Designing an antibody Fv against the REM-1 domain of zebrafish protein kinase N2

A helical surface that mixes greasy and charged side chains poses two problems at once: a binder must shield the nonpolar groups from water while leaving the polar ones solvated or paired. The site on the REM-1 domain of serine/threonine-protein kinase N2 from Danio rerio was such a surface, with methionines, alanines and a tyrosine lying among aspartates and lysines. All structures and binding changes described here were predicted by a computational model, and none was measured.

Target sequence: DTPKSETRMSTNSNRLAALKKQADIELKVKQGAEDMIQMYSNGSSKDRKLLAAAQQMLQDSKTKIEFIRMQILKASQTSEI

Starting Fv: VH: QVQLQQSGPRLVRPSQTLSLTCAISGDSISRTLVLWSWIRQSPSRGLEWLGRTLYLSEWVNDYAVSVKSRITVNPDTSRNQFTLQLNSVTPEDTALYYCARTGPDYPKFVQGPFQYWGQGTLVTVSS VL: QSALTQPASVSGSPGQSITISCTGTSSVIRYYNYRNWYQQHPDKAPKVLLYEVSKRPSGVSSRFSGSKSGNTASLTISGLQAEDQADYHCSSIDSSNDPVFGGGTKLTVL

The predicted pose of the binder on its target:
């Protein structure tokens, strides 16, 4: 009752799933950076290094998200299974 | 399963440096959205967070005010472990030492609980 | 000097409900919704019971519940069982953004 579903999944389908997982992870990284910035920006000067590192992490994650979204778009356009 | 395995000496003389190692299995020390902490416990002080290391855009440290002048927490990515060094110890540093991990499964990872703990190492500081 | 005050001990009989309080001062505690609870049996590391005041990790019994009113968080254990005899610790984040713990509460099951 599932013989066709046990055959080969498309490598493009596997690639798309991996890209979406990467995007999910990077969105969580972005949120983590935002939480850190919020925690350390409210007048606390305990460690300016932590704030600066979180700000850089936020910028890096935004760039990665944009790149991953372009890869997802490209993979979706090839319409393979 | 993530496991934290501690090692290090159980007896340290006053004025020396206490050094402990926490080896990680089942995940990478470089995992994003996690914090790696040292916590100690004594009858007089209860549980006391000492400090942590975490990777943001680089490895950074965050130390408790009470020990900031004496503590170093170092990640070692090649051995998948992190260490505690506490300098100039006194008998007041006698405690059960734990390593612990926070994250990544909590919505605000820096406010998450210590979910994974090492087995504990009782360190006595005595002549 | 813990920023979080817990009773040193509480006791109850099997089947009863007990409550353990954890109070922070408003000048020291930065995040009032950040309260975690840990259970610690003898010779064992602490184990997460609750996070974010009332949320339970997978595998923690619904007999453990949490609440908060102002600066005081409460852990309630219903249907008390012998294996609940342990130390209970609350934690939060202080004004220096450091994790802090209460002094702990020893629960005795009579």
């Amino acid at each position: 009752d599932t013989p066709k579903s046990e055959t080969r999944m498309s490598t493009n389908s596997n690639r798309l799933a991996a890209l979406k997982k990467q995007a999910d992870i990077e969105l969580k990284v972005k949120q983590g950076a935002e939480d850190m910035i919020q925690m350390y920006s409210n007048g606390s000067s305990k460690d300016r290094k932590l704030l600066a590192a979180a700000q850089q992490m936020l910028q890096d994650s935004k760039t990665k998200i944009e790149f991953i979204r372009m890869q997802i778009l490209k993979a979706s356009q090839t319409s393979e299974i | 399963q993530v496991q934290l395995q501690q090692s290090g000496p159980r007896l340290v003389r006053p004025s020396q440096t206490l050094s402990l190692t926490c080896a990680i299995s089942g995940d990478s020390i470089s995992r994003t959205l996690v914090l790696w902490s040292w916590i100690r416990q004594s009858p007089s002080r209860g549980l006391e967070w000492l400090g942590r290391t975490l990777y943001l855009s680089e490895w950074v440290n965050d130390y408790a005010v009470s020990v900031k002048s004496r503590i170093t927490v170092n990640p070692d990515t090649s051995r998948n472990q992190f260490t505690l060094q506490l300098n100039s110890v006194t008998p007041e540093d006698t405690a059960l030492y734990y390593c612990a991990r926070t994250g990544p499964d909590y919505p605000k990872f820096v406010q998450g609980p210590f979910q994974y703990w090492g087995q504990g190492t009782l360190v006595t500081v005595s002549s | 000097q813990s920023a979080l005050t817990q009773p040193a001990s509480v006791s109850g009989s099997p089947g009863q409900s007990i409550t353990i309080s954890c109070t922070g001062t408003s000048s020291v505690i930065r995040y009032y919704n950040y309260r975690n609870w840990y259970q610690q049996h003898p010779d064992k590391a602490p184990k997460v019971l609750l996070y974010e005041v009332s949320k339970r990790p997978s595998g923690v019994s619904s007999r453990f519940s949490g609440s908060k009113s102002g600066n005081t968080a409460s852990l309630t254990i219903s249907g008390l069982q012998a294996e609940d005899q342990a130390d209970y610790h609350c934690s939060s984040i202080d004004s220096s953004n450091d994790p802090v713990f209460g002094g702990g509460t020893k629960l005795t099951v009579l």

Residues were numbered sequentially along each chain, not by an antibody convention. Each trial mutated the best design so far, called the parent. The starting Fv had no reliably modelled position on the target.

1. Heavy-chain W59→L/Q115→E was predicted to be beneficial and became the parent. The Fv now took up a defined position, although neither L59 in CDR-H2 nor E115 in CDR-H3 touched the target consistently. A smaller hydrophobe or an added negative charge may have influenced the loops indirectly, but direct contacts did not explain the gain.

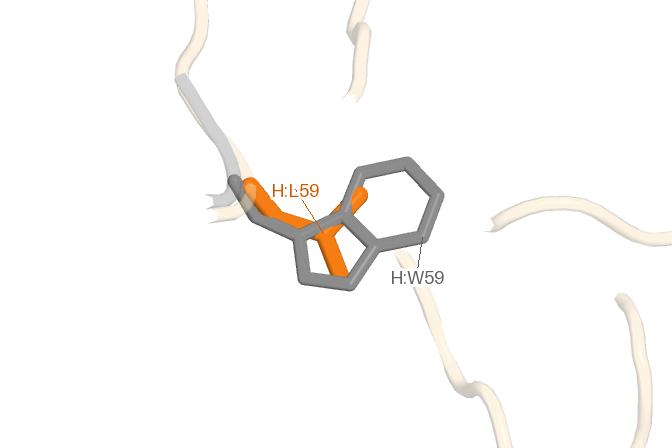
Heavy-chain W59→L, with no target residue near enough to draw; close-ups show the old side chain in gray, the new one in orange and any target residues in blue. In every panel, a dashed line is a polar contact in that particular model; only those that persist from model to model count as bonds in the text.

2. Heavy-chain S57→N/V60→L/V110→G/Q111→L came out behind in the prediction. In the parent, S57 lay against target Q56, V60 against target L50, and V110 against target M36 and M39, while Q111 grazed target M39. The mutant could not be placed reliably, so the loss could not be traced to any one contact.

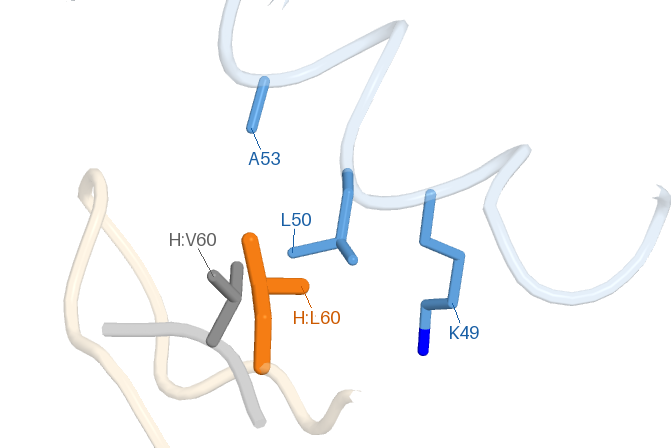
Heavy-chain V60→L beside target K49, L50 and A53.

3. Heavy-chain V34→S with light-chain S95→N gave a poorer predicted binder. Neither position made a lasting contact before or after, but the interface shifted. Heavy-chain T32 and L33 gained packing on target V29 and M57, while light-chain R30 and Y31 let go of target M39, and heavy-chain Y63 lost its backbone hydrogen bond to target K46.

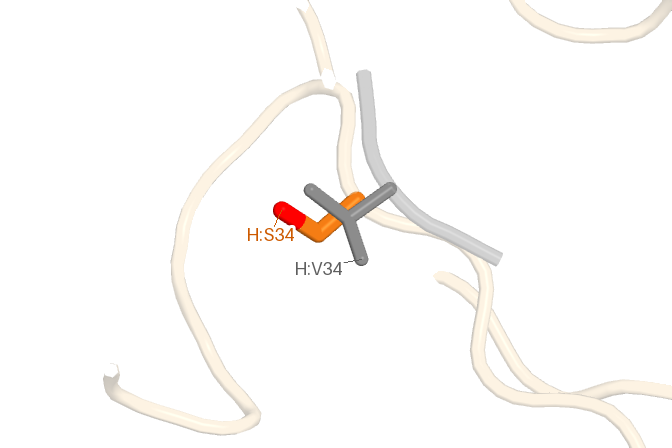
Heavy-chain V34→S, with no target residue within drawing range.

4. Heavy-chain V34→S/V110→G with light-chain S95→N was predicted to be neutral, and the parent stayed. Glycine only brushed target M36 and M39, where valine had packed, while heavy-chain S57 gained a hydrogen bond to the backbone of target A53. Only V110→G separated this design from trial 3, so it appeared to offset that loss, perhaps by letting neighbouring loops settle differently.

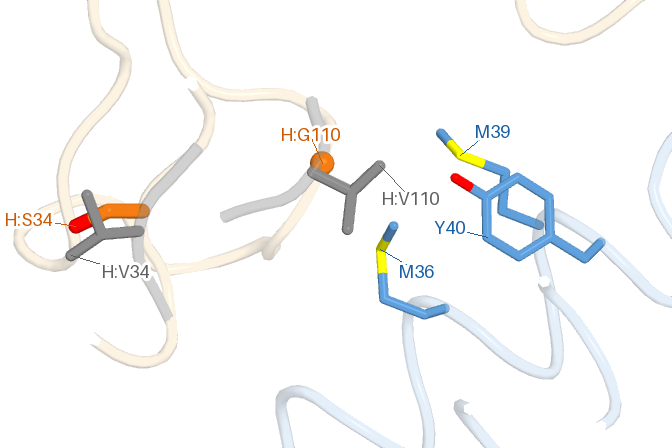
Heavy-chain V110→G/V34→S with target M36, M39 and Y40.

5. Heavy-chain T32→F/R52→S/K108→H with light-chain N97→Y was predicted to be severely damaging. Heavy-chain R52 had hydrogen-bonded to target Y40, and K108 had rested on target D35. Light-chain N97 had hydrogen-bonded to target D47 and the backbone of target M39. Serine lacks arginine's reach and tyrosine is much bulkier than asparagine, so several polar contacts may have failed together. No dependable complex emerged.

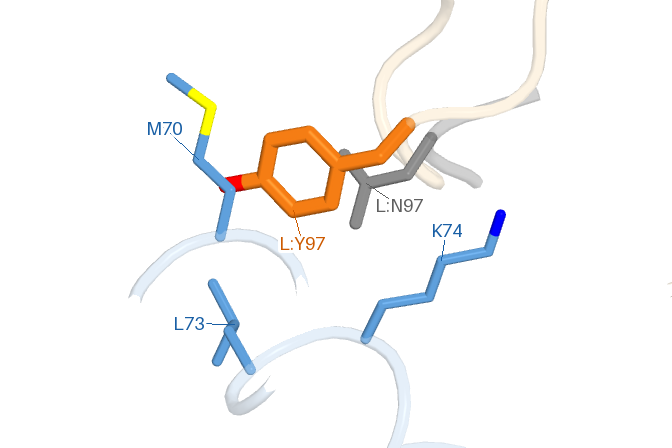
Light-chain N97→Y near target M70, L73 and K74, with the parent overlaid on the new pose.

6. Heavy-chain S57→N/V110→P/Q111→L came out level in the prediction and was not kept. The N57 amide hydrogen-bonded to target D60 and the backbone of target Q56, P110 still covered target M36 and M39, and L111 stayed marginal. However, heavy-chain L54 and L56 lost their packing on target M36. New hydrogen bonds need not bring a net gain, since they replace bonds to water.

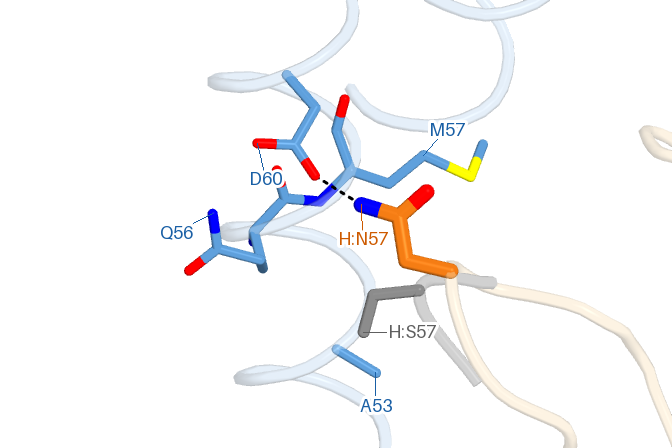
Heavy-chain S57→N among target A53, Q56, M57 and D60.

7. Heavy-chain V60→L/Q111→A with light-chain N97→K was probably a poorer predicted binder. The lysine formed a salt bridge with target D47 but gave up the hydrogen bond to the backbone of target M39. Heavy-chain L60, though larger than valine, only skimmed target L50 and A53, and A111 made no lasting contact. The new charge pair may not have repaid the looser fit.

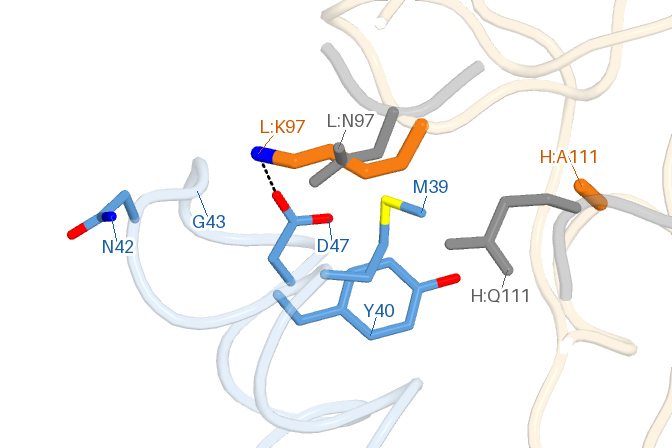
Light-chain N97→K and heavy-chain Q111→A with target M39, Y40, N42, G43 and D47.

8. Light-chain Y32→L/S95→N was predicted to be tolerated, with no gain to carry forward. Neither position engaged the target in either design, which fitted the flat result. Elsewhere, heavy-chain D62 moved away from the like charge of target D47, while some packing on target D35 and M39 disappeared.

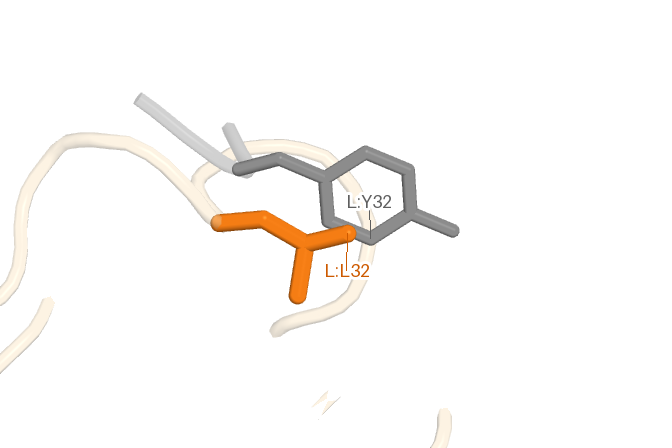
Light-chain Y32→L, with no target residue close enough to show.

9. With heavy-chain L33→M/V60→S/P107→N, the Fv was predicted to bind far worse. L33 had covered target K28 and V29, and V60 had met target L50, a nonpolar partner that serine would suit poorly. P107 had no stable contact but may have stiffened CDR-H3. The mutant's placement was too uncertain to distinguish these explanations.

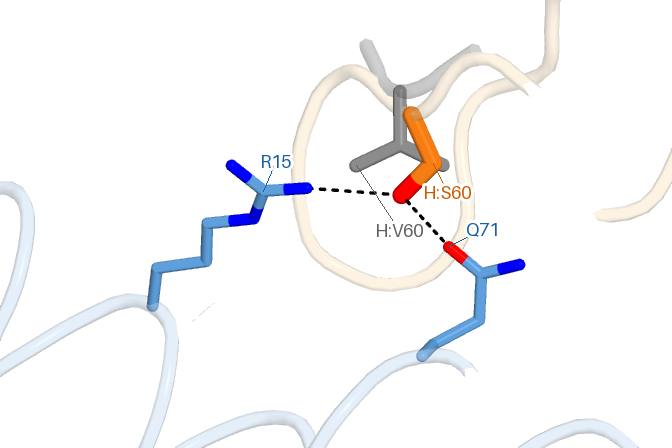
Heavy-chain V60→S near target R15 and Q71, with the parent superimposed on the new pose.

10. Heavy-chain L35→A/V110→G with light-chain R35→V came out far ahead in the prediction and became the parent. Position 35 had no steady target contact in either chain, and G110 touched target M36 and M39 only lightly. Gains appeared elsewhere: heavy-chain S57 hydrogen-bonded to the backbone of target A53, and heavy-chain D62 settled against target Y40 and K46, away from target D47. Three smaller side chains may have let the Fv seat better. Since V110→G had also appeared in the neutral trial 4, it could not take the credit alone.

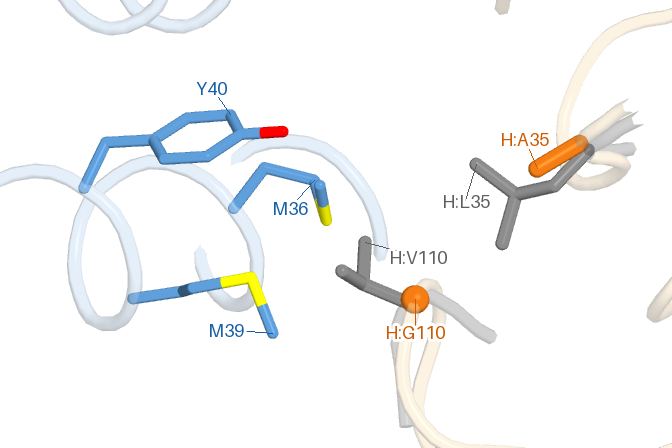
Heavy-chain V110→G/L35→A with target M36, M39 and Y40.

11. Heavy-chain L56→T/N61→M was predicted to be strongly deleterious. L56 had filled a nonpolar patch formed by target A53, A54 and M57, whereas N61 had only grazed target L50. Shorter, polar threonine would cover that patch poorly, making it the likelier cause, although the mutations were not separated and no reliable complex remained to inspect.

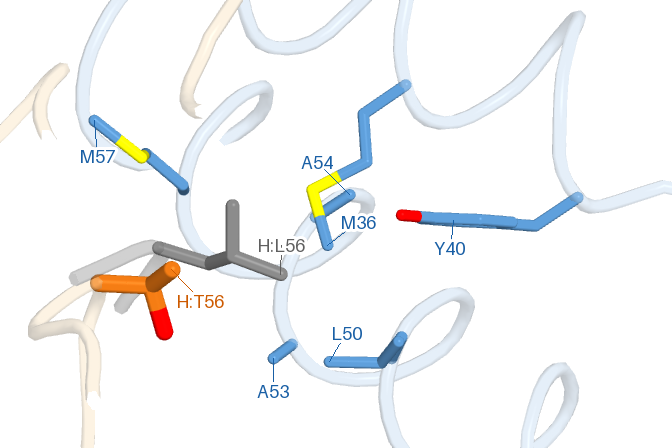
Heavy-chain L56→T with target M36, Y40, L50, A53, A54 and M57.

12. Heavy-chain V34→S with light-chain I29→V/Y32→L/S95→N fell far behind in the prediction. Of the new residues, only light-chain N95 reached the target, faintly, at N42. Heavy-chain D62 lost its packing on target Y40 and K46, and heavy-chain L33 shifted from target K28 to G32 and M57. The harm therefore seemed indirect, perhaps arising from altered support for the loops.

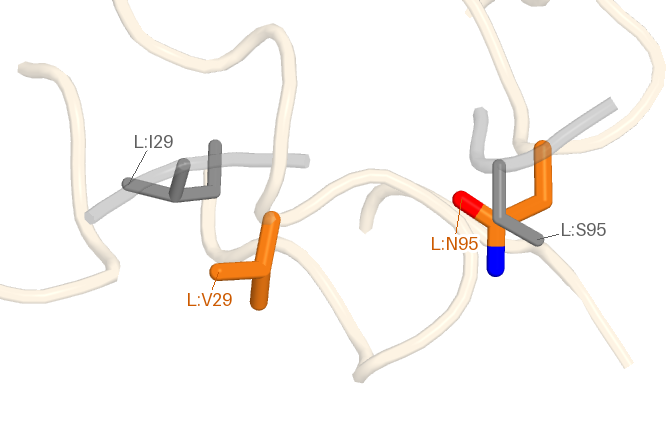
Light-chain S95→N/I29→V, with no target residue near enough to draw.

13. Heavy-chain R31→S with light-chain I29→V/S95→N was predicted to be neutral and was not retained. Again, the only contact from a mutated residue was light-chain N95 brushing target N42. Because the light-chain pair was tolerated here, suspicion for trial 12 fell on heavy-chain V34→S, light-chain Y32→L or their combination.

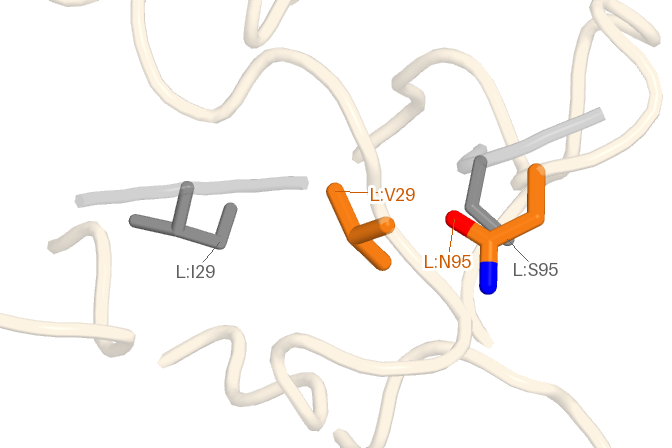
Light-chain S95→N/I29→V, with the target outside drawing range.

14. Heavy-chain L56→I/V60→A with light-chain N97→W made a much poorer predicted binder. Isoleucine changed the shape of the residue that had covered target A53, A54 and M57, and alanine shortened the one that had met target L50. Tryptophan replaced the small amide bonded to the backbone of target M39. The Fv lost its defined position, suggesting that hydrophobicity could not substitute for fit.

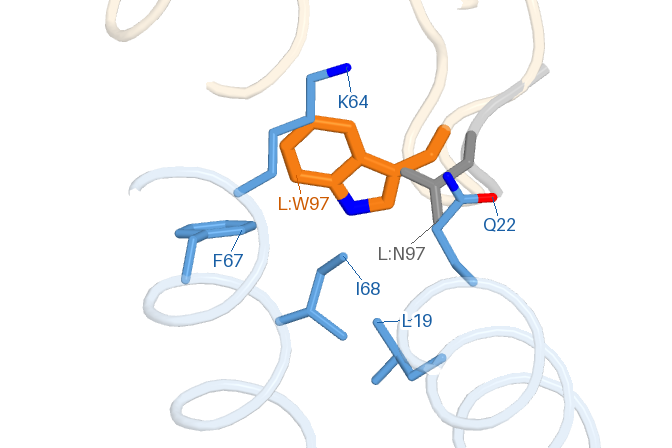
Light-chain N97→W near target L19, Q22, K64, F67 and I68, with the parent overlaid on the new pose.

15. Heavy-chain L54→R/F109→L/G110→L with light-chain N97→L was predicted to be highly damaging. Heavy-chain F109 had lain on target G32 and M36, where the absence of a glycine side chain leaves room for a ring. The trial removed that ring and the light-chain amide, and added charge and bulk at positions that had bordered target M36. Any of these could explain why no clear binding mode survived.

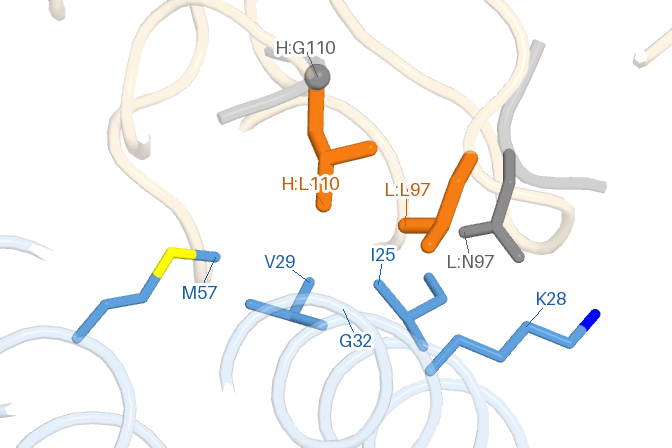
Light-chain N97→L and heavy-chain G110→L near target I25, K28, V29, G32 and M57, with the parent superimposed on the new pose.

16. Heavy-chain A35→Y/P104→A/K108→S with light-chain N97→G was predicted to bind much worse. Glycine removed the side chain that had rested on target M39. Heavy-chain K108 had only skirted target D35 and Q38, and A35 and P104 had no regular contacts, though added bulk or a lost proline could have reshaped the loops. The complex could not be modelled with confidence.

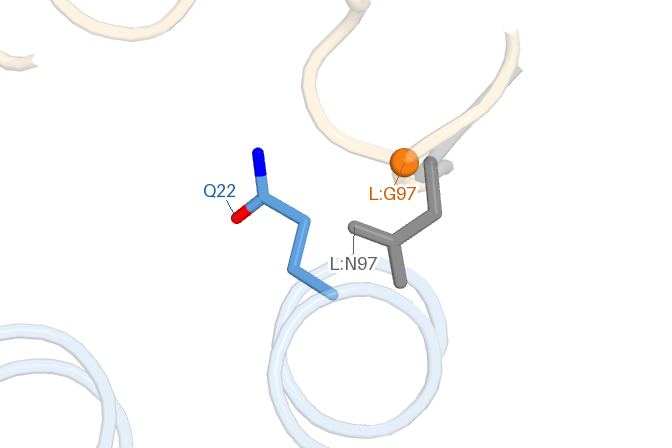
Light-chain N97→G near target Q22, with the parent overlaid on the new pose.

17. Heavy-chain R31→S with light-chain I29→V/S95→N/P99→L came out slightly ahead in the prediction and became the parent. None of the four held a steady contact, but light-chain I93 gained packing on target M39 and heavy-chain L56 regained target M36. Only P99→L distinguished this design from trial 13, so replacing the proline may have let CDR-L3 fit a little more closely.

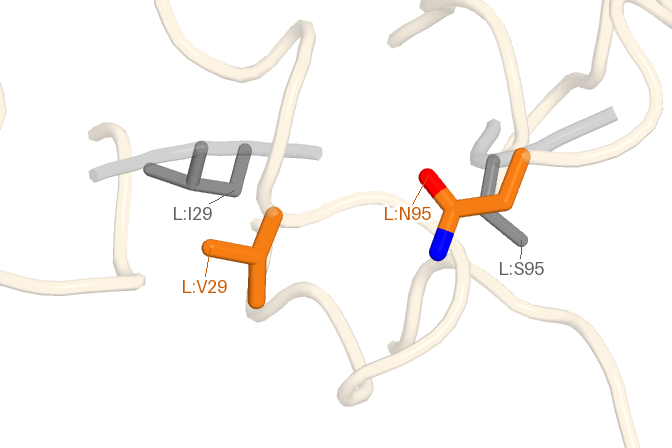
Light-chain S95→N/I29→V, with no target residue close enough to appear.

18. Heavy-chain L54→W/F109→E with light-chain D98→S was predicted to be markedly deleterious. Glutamate put a charge where the ring had covered target G32 and M36, and tryptophan enlarged a residue at the edge of that methionine. Serine removed the light-chain carboxylate that had paired with target K46. Packing and electrostatics may both have suffered, and the Fv had no reliable placement.

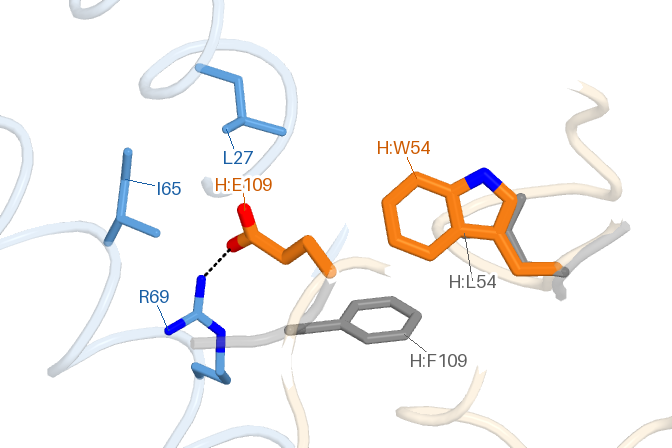
Heavy-chain F109→E/L54→W near target L27, I65 and R69, with the parent superimposed on the new pose.

19. Heavy-chain L56→H/S57→E with light-chain I93→V/S96→N came out far behind in the prediction. Polar histidine replaced the leucine that had spanned target M36, A53, A54 and M57, and glutamate at position 57 risked repulsion from target D60. Light-chain I93 had rested on target M39, while S96 had only grazed target K46 and D47. Without a trustworthy mutant complex, the cause remained uncertain.

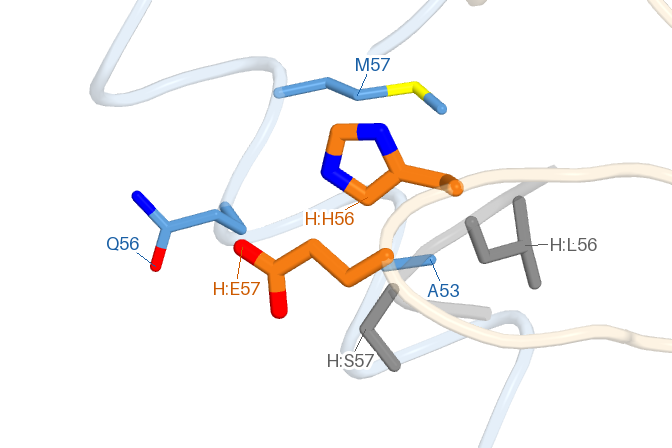
Heavy-chain L56→H/S57→E near target A53, Q56 and M57, with the parent overlaid on the new pose.

The best design was that of trial 17, which also carried the mutations of trials 1 and 10. It was predicted to bind far better than the start, with moderate confidence in its interface.

Final Fv: VH: QVQLQQSGPRLVRPSQTLSLTCAISGDSISSTLVAWSWIRQSPSRGLEWLGRTLYLSELVNDYAVSVKSRITVNPDTSRNQFTLQLNSVTPEDTALYYCARTGPDYPKFGQGPFEYWGQGTLVTVSS VL: QSALTQPASVSGSPGQSITISCTGTSSVVRYYNYVNWYQQHPDKAPKVLLYEVSKRPSGVSSRFSGSKSGNTASLTISGLQAEDQADYHCSSIDNSNDLVFGGGTKLTVL

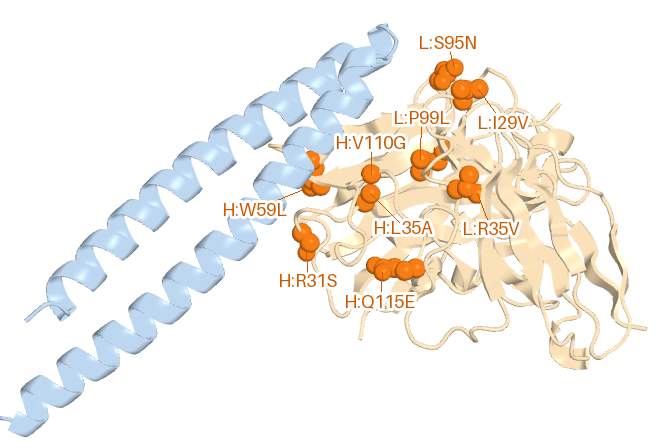
The final complex, with the target in pale blue, the Fv in pale orange and side chains that differ from the start as orange spheres.

The predictions favored well-fitted nonpolar side chains over the target's helices. Heavy-chain L56 covered target M36, A53, A54 and M57, and the ring of heavy-chain F109 lay on target G32 and M36. Around them, heavy-chain V60 met target L50, heavy-chain L33 met target K28 and V29, and light-chain I93 met target M39.

Polar partners completed the favored interface. The small amide of light-chain N97 bonded to target D47 and the M39 backbone, heavy-chain R52 and D62 to target Y40, and heavy-chain S57 to the backbone of target A53. Heavy-chain K108 paired with target D35. Target K46 formed salt bridges with heavy-chain D62 and light-chain D98, and also engaged heavy-chain framework residues Y63 and V65.

The predictions disfavored designs that replaced heavy-chain L56, V60 or F109, or light-chain N97, although those mutations always came with others. They favored keeping these residues, using a compact side chain or glycine at heavy-chain 110, and adjusting positions with little direct contact, as in the combination that trimmed position 35 of both chains. Such positions still needed care, since no design with heavy-chain V34→S came out ahead.